Researcher: The target is the ethanolamine utilization protein EutP from Desulfovibrio.

Target sequence: MRRIMIMGERGAGRRSLARALGQAPVFMPQPLAVEYAGRFIIPPPEFLENRRFYRALITTAADCDSLLFIQDAARRTSAFPPGLARIFNRHVIGIITKTDLPDASLDRAARFLHNAGLQKTYALSVVSGEGMDTLRRNEPALFA

Starting minibinder: MRERREREERLREEIRRAFEARPELTRKYQEAYGAENIDELVDFEYDILDAAGGAMSLDRLMEIQFEAVQ

Predicted complex (target, then binder):
């Protein structure tokens, strides 16, 4: 089974994205627990937000073929360390979420993900559906 | 237990020396990372290398990190 880890800060929409990709989370989120939704593995946001938990991110990623880095377009900061995407030695895809919000900035979010080591990102809204067709065309394995 | 702690201490000192050998790039990475002191970078580096179980070398990890701030 191909596993996909979804990483992002609190409120970035990790569970909503998994649902939009066809793998609805079944259980309520638990503190500091990794959540499994079909082929998706969803670490708690603390694993990204607290650099002391990065051991857990590395070990969890070992079970995955691909990683999704999710950046909330309305945030003015980012928890992703510089170059993180390249450290995992895995296929990493950047997703810019919350693009429907008034404070959203695609350029700012793209700069955060670029700093994290990603060249190509996909901007989308799970609320409006905007950008989902582009993601499906370019990353069809996410929709399997 | 004593041998594992001694090995950890040796690796942490190696990491610190590697950062100190590249002071300009280390300062750039520290600023971008948001660390107040080098000990935070050493901890971060150690945690990654230990979790990787030999699949990542210090030299390769630092190359990735420094490239991200150049």
């Amino acid at each position: 089974m191909r596993r996909i880890m979804i990483m992002g800060e609190r409120g970035a929409g990790r569970r909503s994205l998994a649902r939009a990709l066809g793998q609805a989370p079944v259980f309520m989120p638990q503190p500091l627990a990794v959540e499994y939704a079909g082929r998706f593995i969803i670490p708690p946001p603390e694993f990204l937000e607290n650099r002391r938990f990065y051991r857990a991110l590395i070990t969890t990623a070992a079970d995955c073929d691909s990683l999704l880095f999710i950046q909330d377009a309305a945030r003015r900061t980012s928890a992703f360390p510089p170059g993180l995407a390249r450290i995992f030695n895995r296929h990493v895809i950047g997703i810019i979420t919350k693009t429907d919000l008034p404070d959203a900035s695609l350029d700012r979010a793209a700069r955060f993900l670029h700093n994290a080591g990603l060249q190509k990102t996909y901007a989308l809204s799970v609320v409006s559906g905007e950008g989902m067709d582009t993601l499906r065309r370019n990353e069809p394995a996410l929709f399997a | 237990m004593r041998e594992r702690r001694e090995r950890e201490e040796r690796l942490r000192e190696e990491i610190r020396r590697a950062f100190e050998a590249r002071p300009e790039l280390t300062r750039k990475y520290q600023e971008a990372y948001g660390a107040e002191n080098i000990d935070e970078l050493v901890d971060f580096e150690y945690d990654i290398l230990d979790a990787a179980g030999g699949a990542m070398s210090l030299d390769r990890l630092m190359e990735i990190q420094f490239e991200a701030v150049q």

Modeller: All structures and binding outcomes here are computational estimates, and none has been measured.

Researcher: What does Y33D/A51R do in the first round?

Modeller: It is predicted to be very damaging. Binder Y33, in helix 2, packs against target R51 with a backbone hydrogen bond, while A51, in helix 3, lies against target R55 and I58. The variant has no reliable pose. Aspartate may offer too little packing, and arginine may crowd or repel target R55.

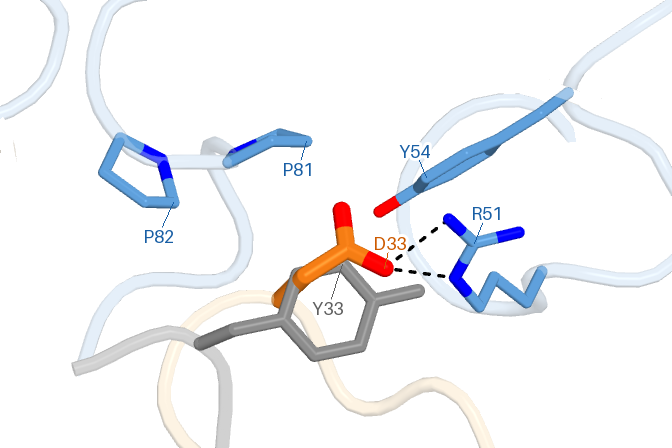
Y33D beside target R51, Y54, P81 and P82, with the old side chain gray, the new one orange and target residues blue. In every panel, a dashed line is a polar contact in that particular model; the text counts only contacts that most of the models share.

Researcher: How about A32L/I64S/E67D?

Modeller: Expect a large drop in affinity, with no dependable binding arrangement. In the starting design, A32 grazes target P82, while in helix 4, I64 rests on target R86 and I87 and E67 forms a salt bridge with R86. Serine removes hydrophobic surface and aspartate shortens the charge's reach, either of which could matter.

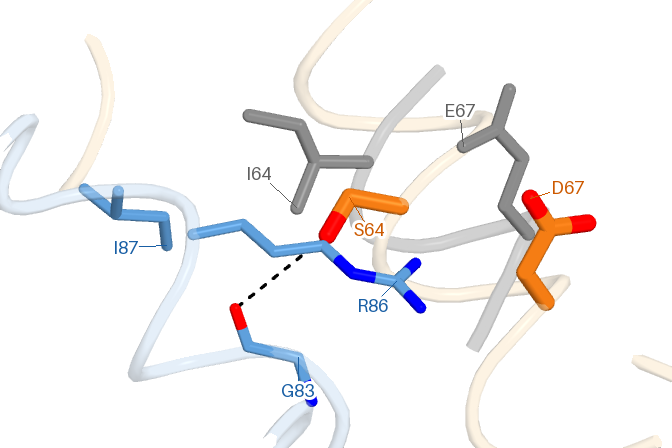
I64S and E67D near target G83, R86 and I87.

Researcher: And Y33L/Y46W/A68Y?

Modeller: This is predicted to be severely damaging, and the binder cannot be placed confidently. Besides changing position 33, it enlarges Y46, which only brushes target R55, and A68, which sits against target P82. Tyrosine might not fit in that alanine's place, but the mutations cannot be judged separately.

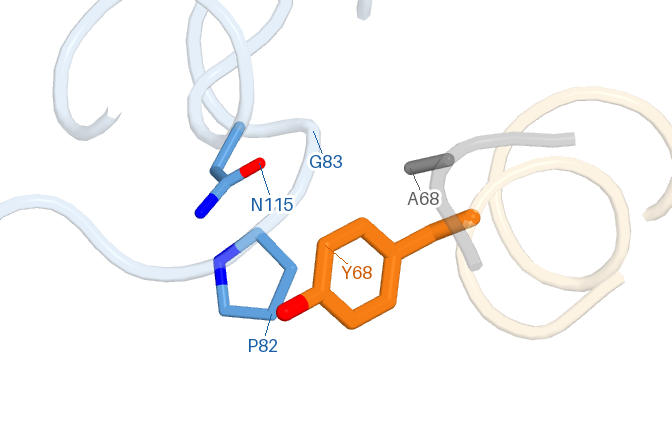
A68Y with target P82, G83 and N115.

Researcher: What about Y33E/Y46Q/I64D?

Modeller: Affinity is expected to fall sharply, and the pose is uncertain. Acids replace the side chains that pack on target R51 and on R86 and I87. Even beside arginines, a negative charge may be a poor exchange for nonpolar contact.

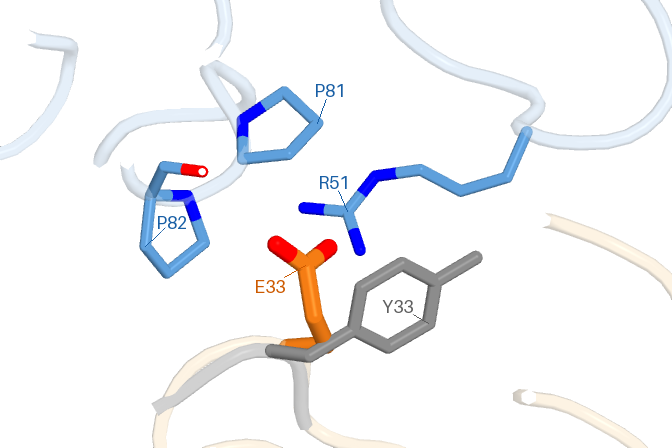
Y33E laid onto the earlier pose, by target R51, P81 and P82.

Researcher: And Y33E/I64E?

Modeller: It too is predicted to be highly damaging, with no settled pose. Y46 is intact and the acid at 64 is longer, which suggests that acids at these two packing positions are trouble enough. The starting design remains the current lead.

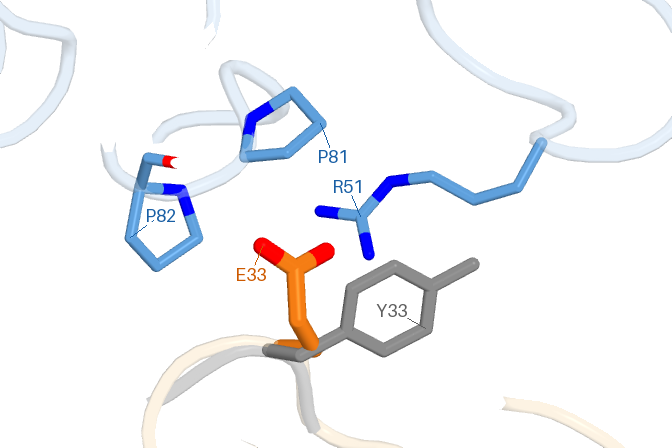
Y33E superimposed on the earlier pose, near target R51, P81 and P82.

Researcher: What comes of Y33L/D50Q/A52K?

Modeller: It is expected to enhance affinity greatly and becomes the current lead. Binder L33 keeps the backbone hydrogen bond and packing with target R51 and adds P81. Q50 still lies on target R55 but gives up the salt bridge. Where A52 hardly reached target I58, the longer K52 hydrogen-bonds to the backbone of target I87.

Elsewhere, binder E40 pairs with target R51, I48 meets I58 and V69 meets P82, although I64 slips off I87. No single mutation can take the credit, but Y33L alone evidently does not account for round three.

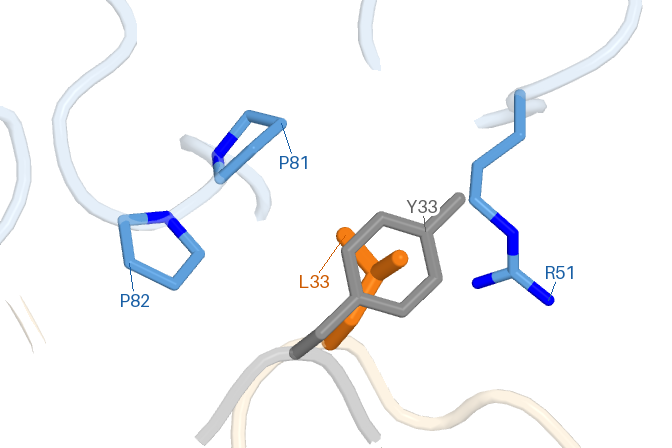
Y33L among target R51, P81 and P82.

Researcher: What does M56Y do on that background?

Modeller: The prediction is that it is very damaging. Binder M56, in a loop, packs on target I87. Tyrosine keeps that contact and adds hydrogen bonds to target N89 and the backbone of R86 and I87, while binder I64 loses target G83. The rigid ring may disturb neighbouring packing, though the contacts do not readily explain so large a loss.

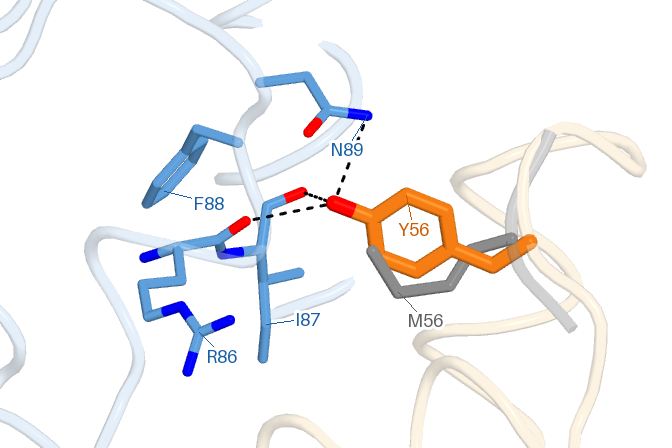
M56Y alongside target R86, I87, F88 and N89.

Researcher: How does R60A/E67K fare?

Modeller: It is expected to reduce affinity substantially. Binder R60 sits near the like charge of target R86, and E67 forms a salt bridge with that same arginine. Neither replacement holds a steady contact. Any relief from repulsion is probably outweighed by turning R86's acidic partner into a base.

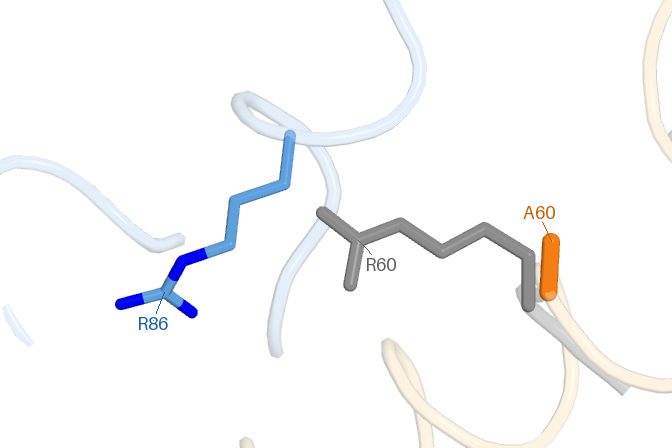
R60A near target R86.

Researcher: And E45S?

Modeller: That is predicted to be advantageous, and it joins the current lead. Neither glutamate nor serine at this helix 3 position makes lasting contact with the target, so the contacts do not explain the gain.

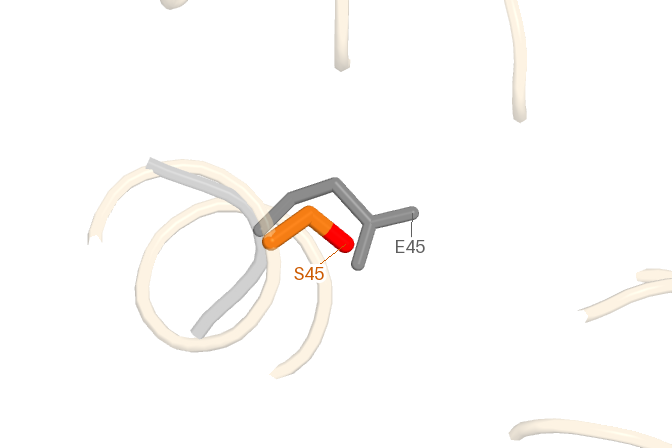
E45S, with no target residue close enough to draw.

Researcher: What happens with G34Q/R60Y?

Modeller: A steep loss of affinity is expected, and no pose is convincing. Binder G34 is a loop residue that skims target R51, and glycine may permit a turn that glutamine strains. Tyrosine at 60 removes the like charge near target R86 but brings a bulky ring. Either could be responsible.

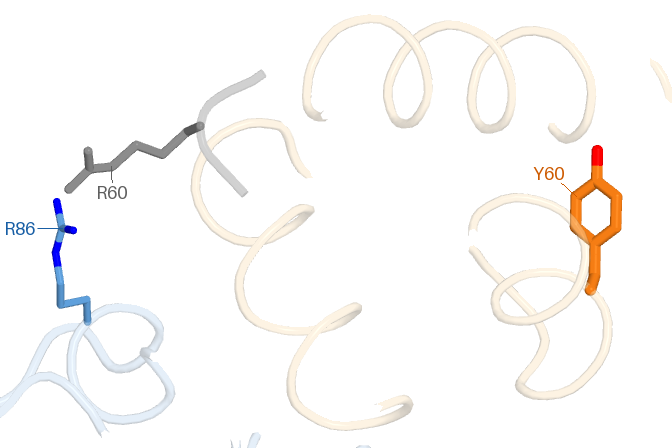
R60Y laid onto the earlier pose, beside target R86.

Researcher: What about K52R?

Modeller: It is predicted to be tolerated, with essentially no change, so lysine stays. Both residues pack on target I58 and hydrogen-bond to the backbone of I87. A long side chain ending in a hydrogen-bond donor seems to serve in either form.

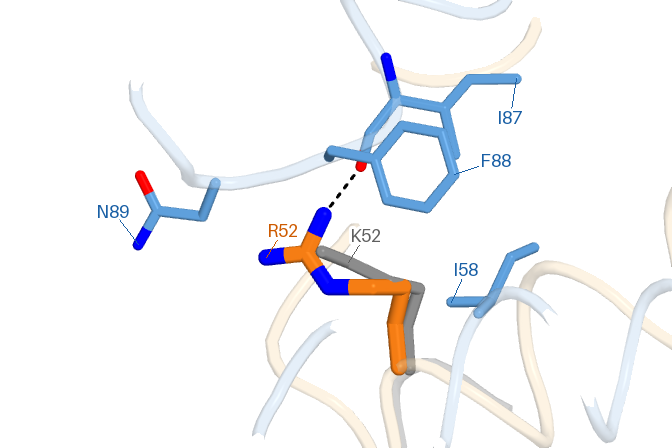
K52R with target I58, I87, F88 and N89.

Researcher: And F44Y?

Modeller: Affinity is expected to stay about the same, and phenylalanine is retained. Either ring, projecting from helix 3, packs against target R51, Y54 and P81. The hydroxyl finds no new partner.

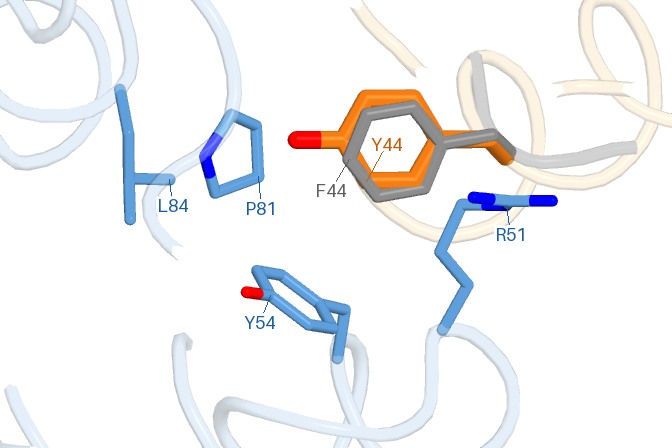
F44Y among target R51, Y54, P81 and L84.

Researcher: How does L33Q/M56I/E67Y turn out?

Modeller: It is predicted to be badly damaging, leaving the binder's placement unresolved. Glutamine makes the side chain on target R51, P81 and P82 polar, isoleucine puts a branched shape where methionine meets target I87, and tyrosine cannot form the salt bridge with target R86. The loss may have several causes.

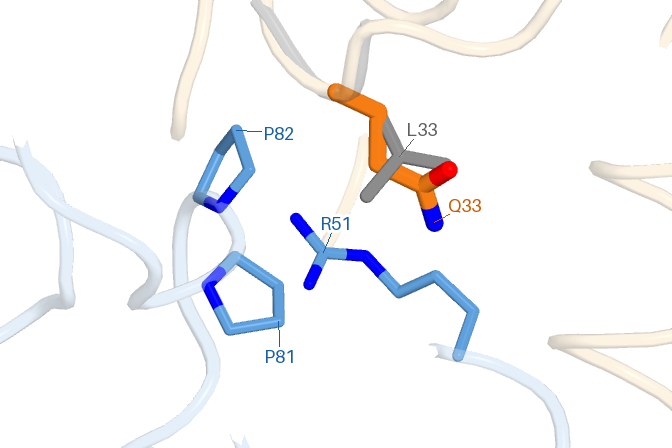
L33Q near target R51, P81 and P82.

Researcher: What does D47I/Q65F give?

Modeller: This pair is expected to enhance affinity, and both enter the current lead. Binder D47, which began with a salt bridge to target R55, by now scarcely reaches it. Isoleucine packs on target Y54 and R55, plausibly because an aromatic ring and an arginine's hydrocarbon stem both suit a nonpolar partner. F65 lightly touches target P82 and I87, where Q65 had no steady contact. Binder Y29 also gains a hydrogen bond to the backbone of P82, while Q50 leaves R55. Each mutation's share is unknown.

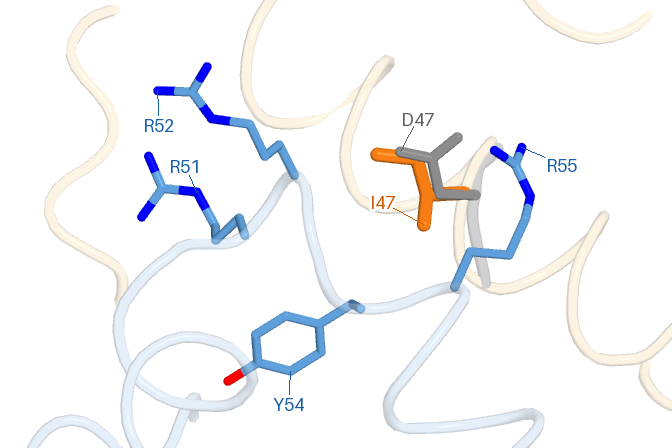
D47I beside target R51, R52, Y54 and R55.

Researcher: And A32R?

Modeller: It is predicted to be tolerated but no real improvement, so alanine stays. Both side chains pack on target P82 from helix 2, suggesting room for a longer residue but little reward for it.

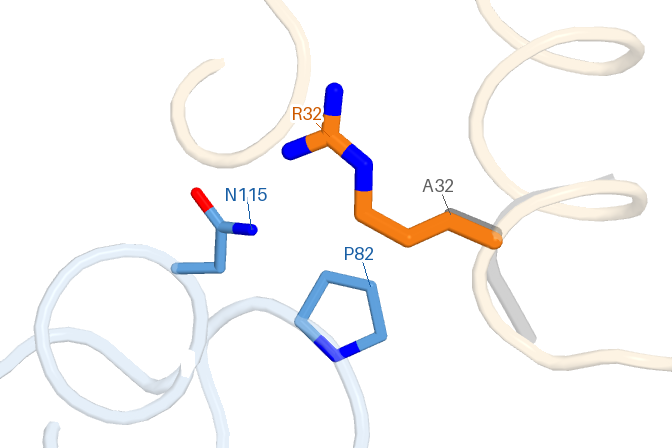
A32R with target P82 and N115.

Researcher: What about R60K/I64M?

Modeller: That is expected to reduce affinity. Binder K60 no longer sits near target R86 and has no steady contact. M64 keeps target R86 and I87 but misses G83, which isoleucine reaches. The branched isoleucine may fit better, though the change at 60 could also contribute.

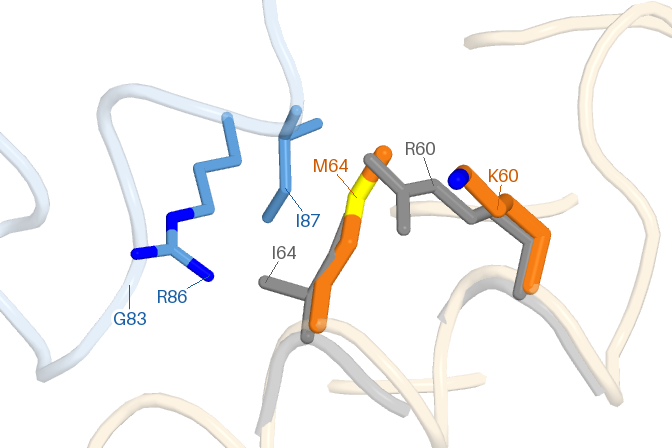
I64M and R60K near target G83, R86 and I87.

Researcher: And A51Y/K52N?

Modeller: The pair is predicted to be strongly damaging. Binder Y51 packs on target I58 and A62, whereas alanine lay on R55 and I58. N52 preserves the hydrogen bond to the backbone of target I87. Binder I47 gains target I58, but F44 loses target R51 and P81, L61 loses I87, and binder R12 comes near the like charge of target R55. The larger residue at 51 may be levering the binder out of position.

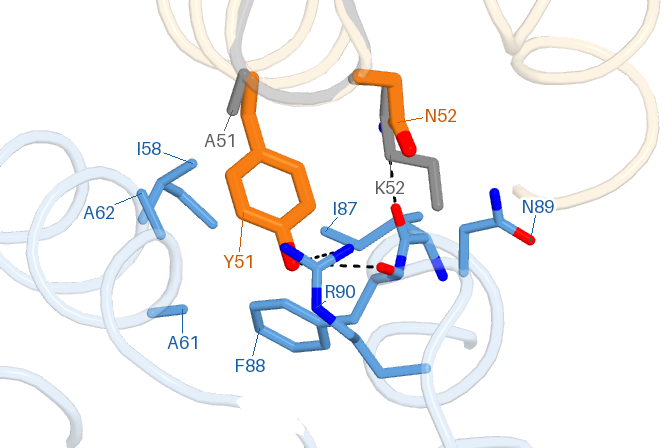
A51Y and K52N with the old binder laid onto the new pose, near target I58, A62, I87 and N89.

Researcher: Which design is best overall?

Modeller: The one from round fourteen, carrying Y33L/E45S/D47I/D50Q/A52K/Q65F. Its modelled interface is confident, and it is expected to bind far more strongly than the starting design.

Final sequence: MRERREREERLREEIRRAFEARPELTRKYQEALGAENIDELVDFSYIILQAKGGAMSLDRLMEIFFEAVQ

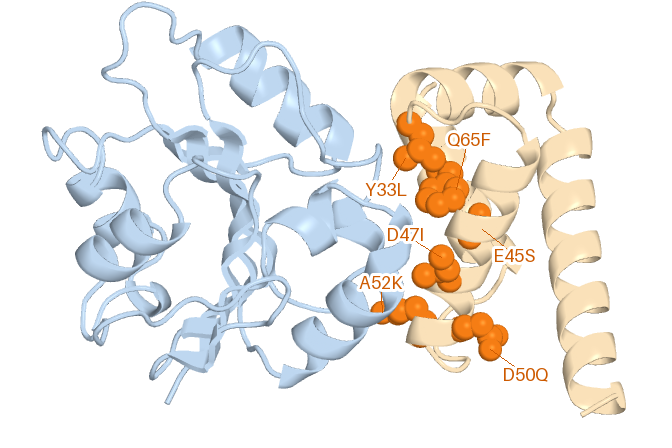
The whole final complex, with the target pale blue, the binder pale orange and side chains that differ from the start as orange spheres.

Researcher: So what does this target want from a binder?

Modeller: The predictions favor nonpolar packing across two target patches. Against R51, Y54, R55, I58 and neighbouring P81, they favor leucine at binder 33, phenylalanine or tyrosine at 44, isoleucine at 47 and 48, and a small residue at 51. On the stretch from P82 to I87, they favor binder M56, L61 and I64, with Y29, A32, A68 and V69 around P82.

Polar contacts supplement that packing: lysine or arginine at binder 52 for the backbone of target I87, and glutamates at 40 and 67 for target R51 and R86. Serine at 45 is favored for reasons that remain unclear.

The predictions argue against tyrosine at binder 56 and, less certainly because the mutations come in groups, against acids or small polar residues at 33 and 64, bulk at 51 and 68, and replacing G34, R60 or E67. Although the target presents several arginines, they do not all call for an acidic partner.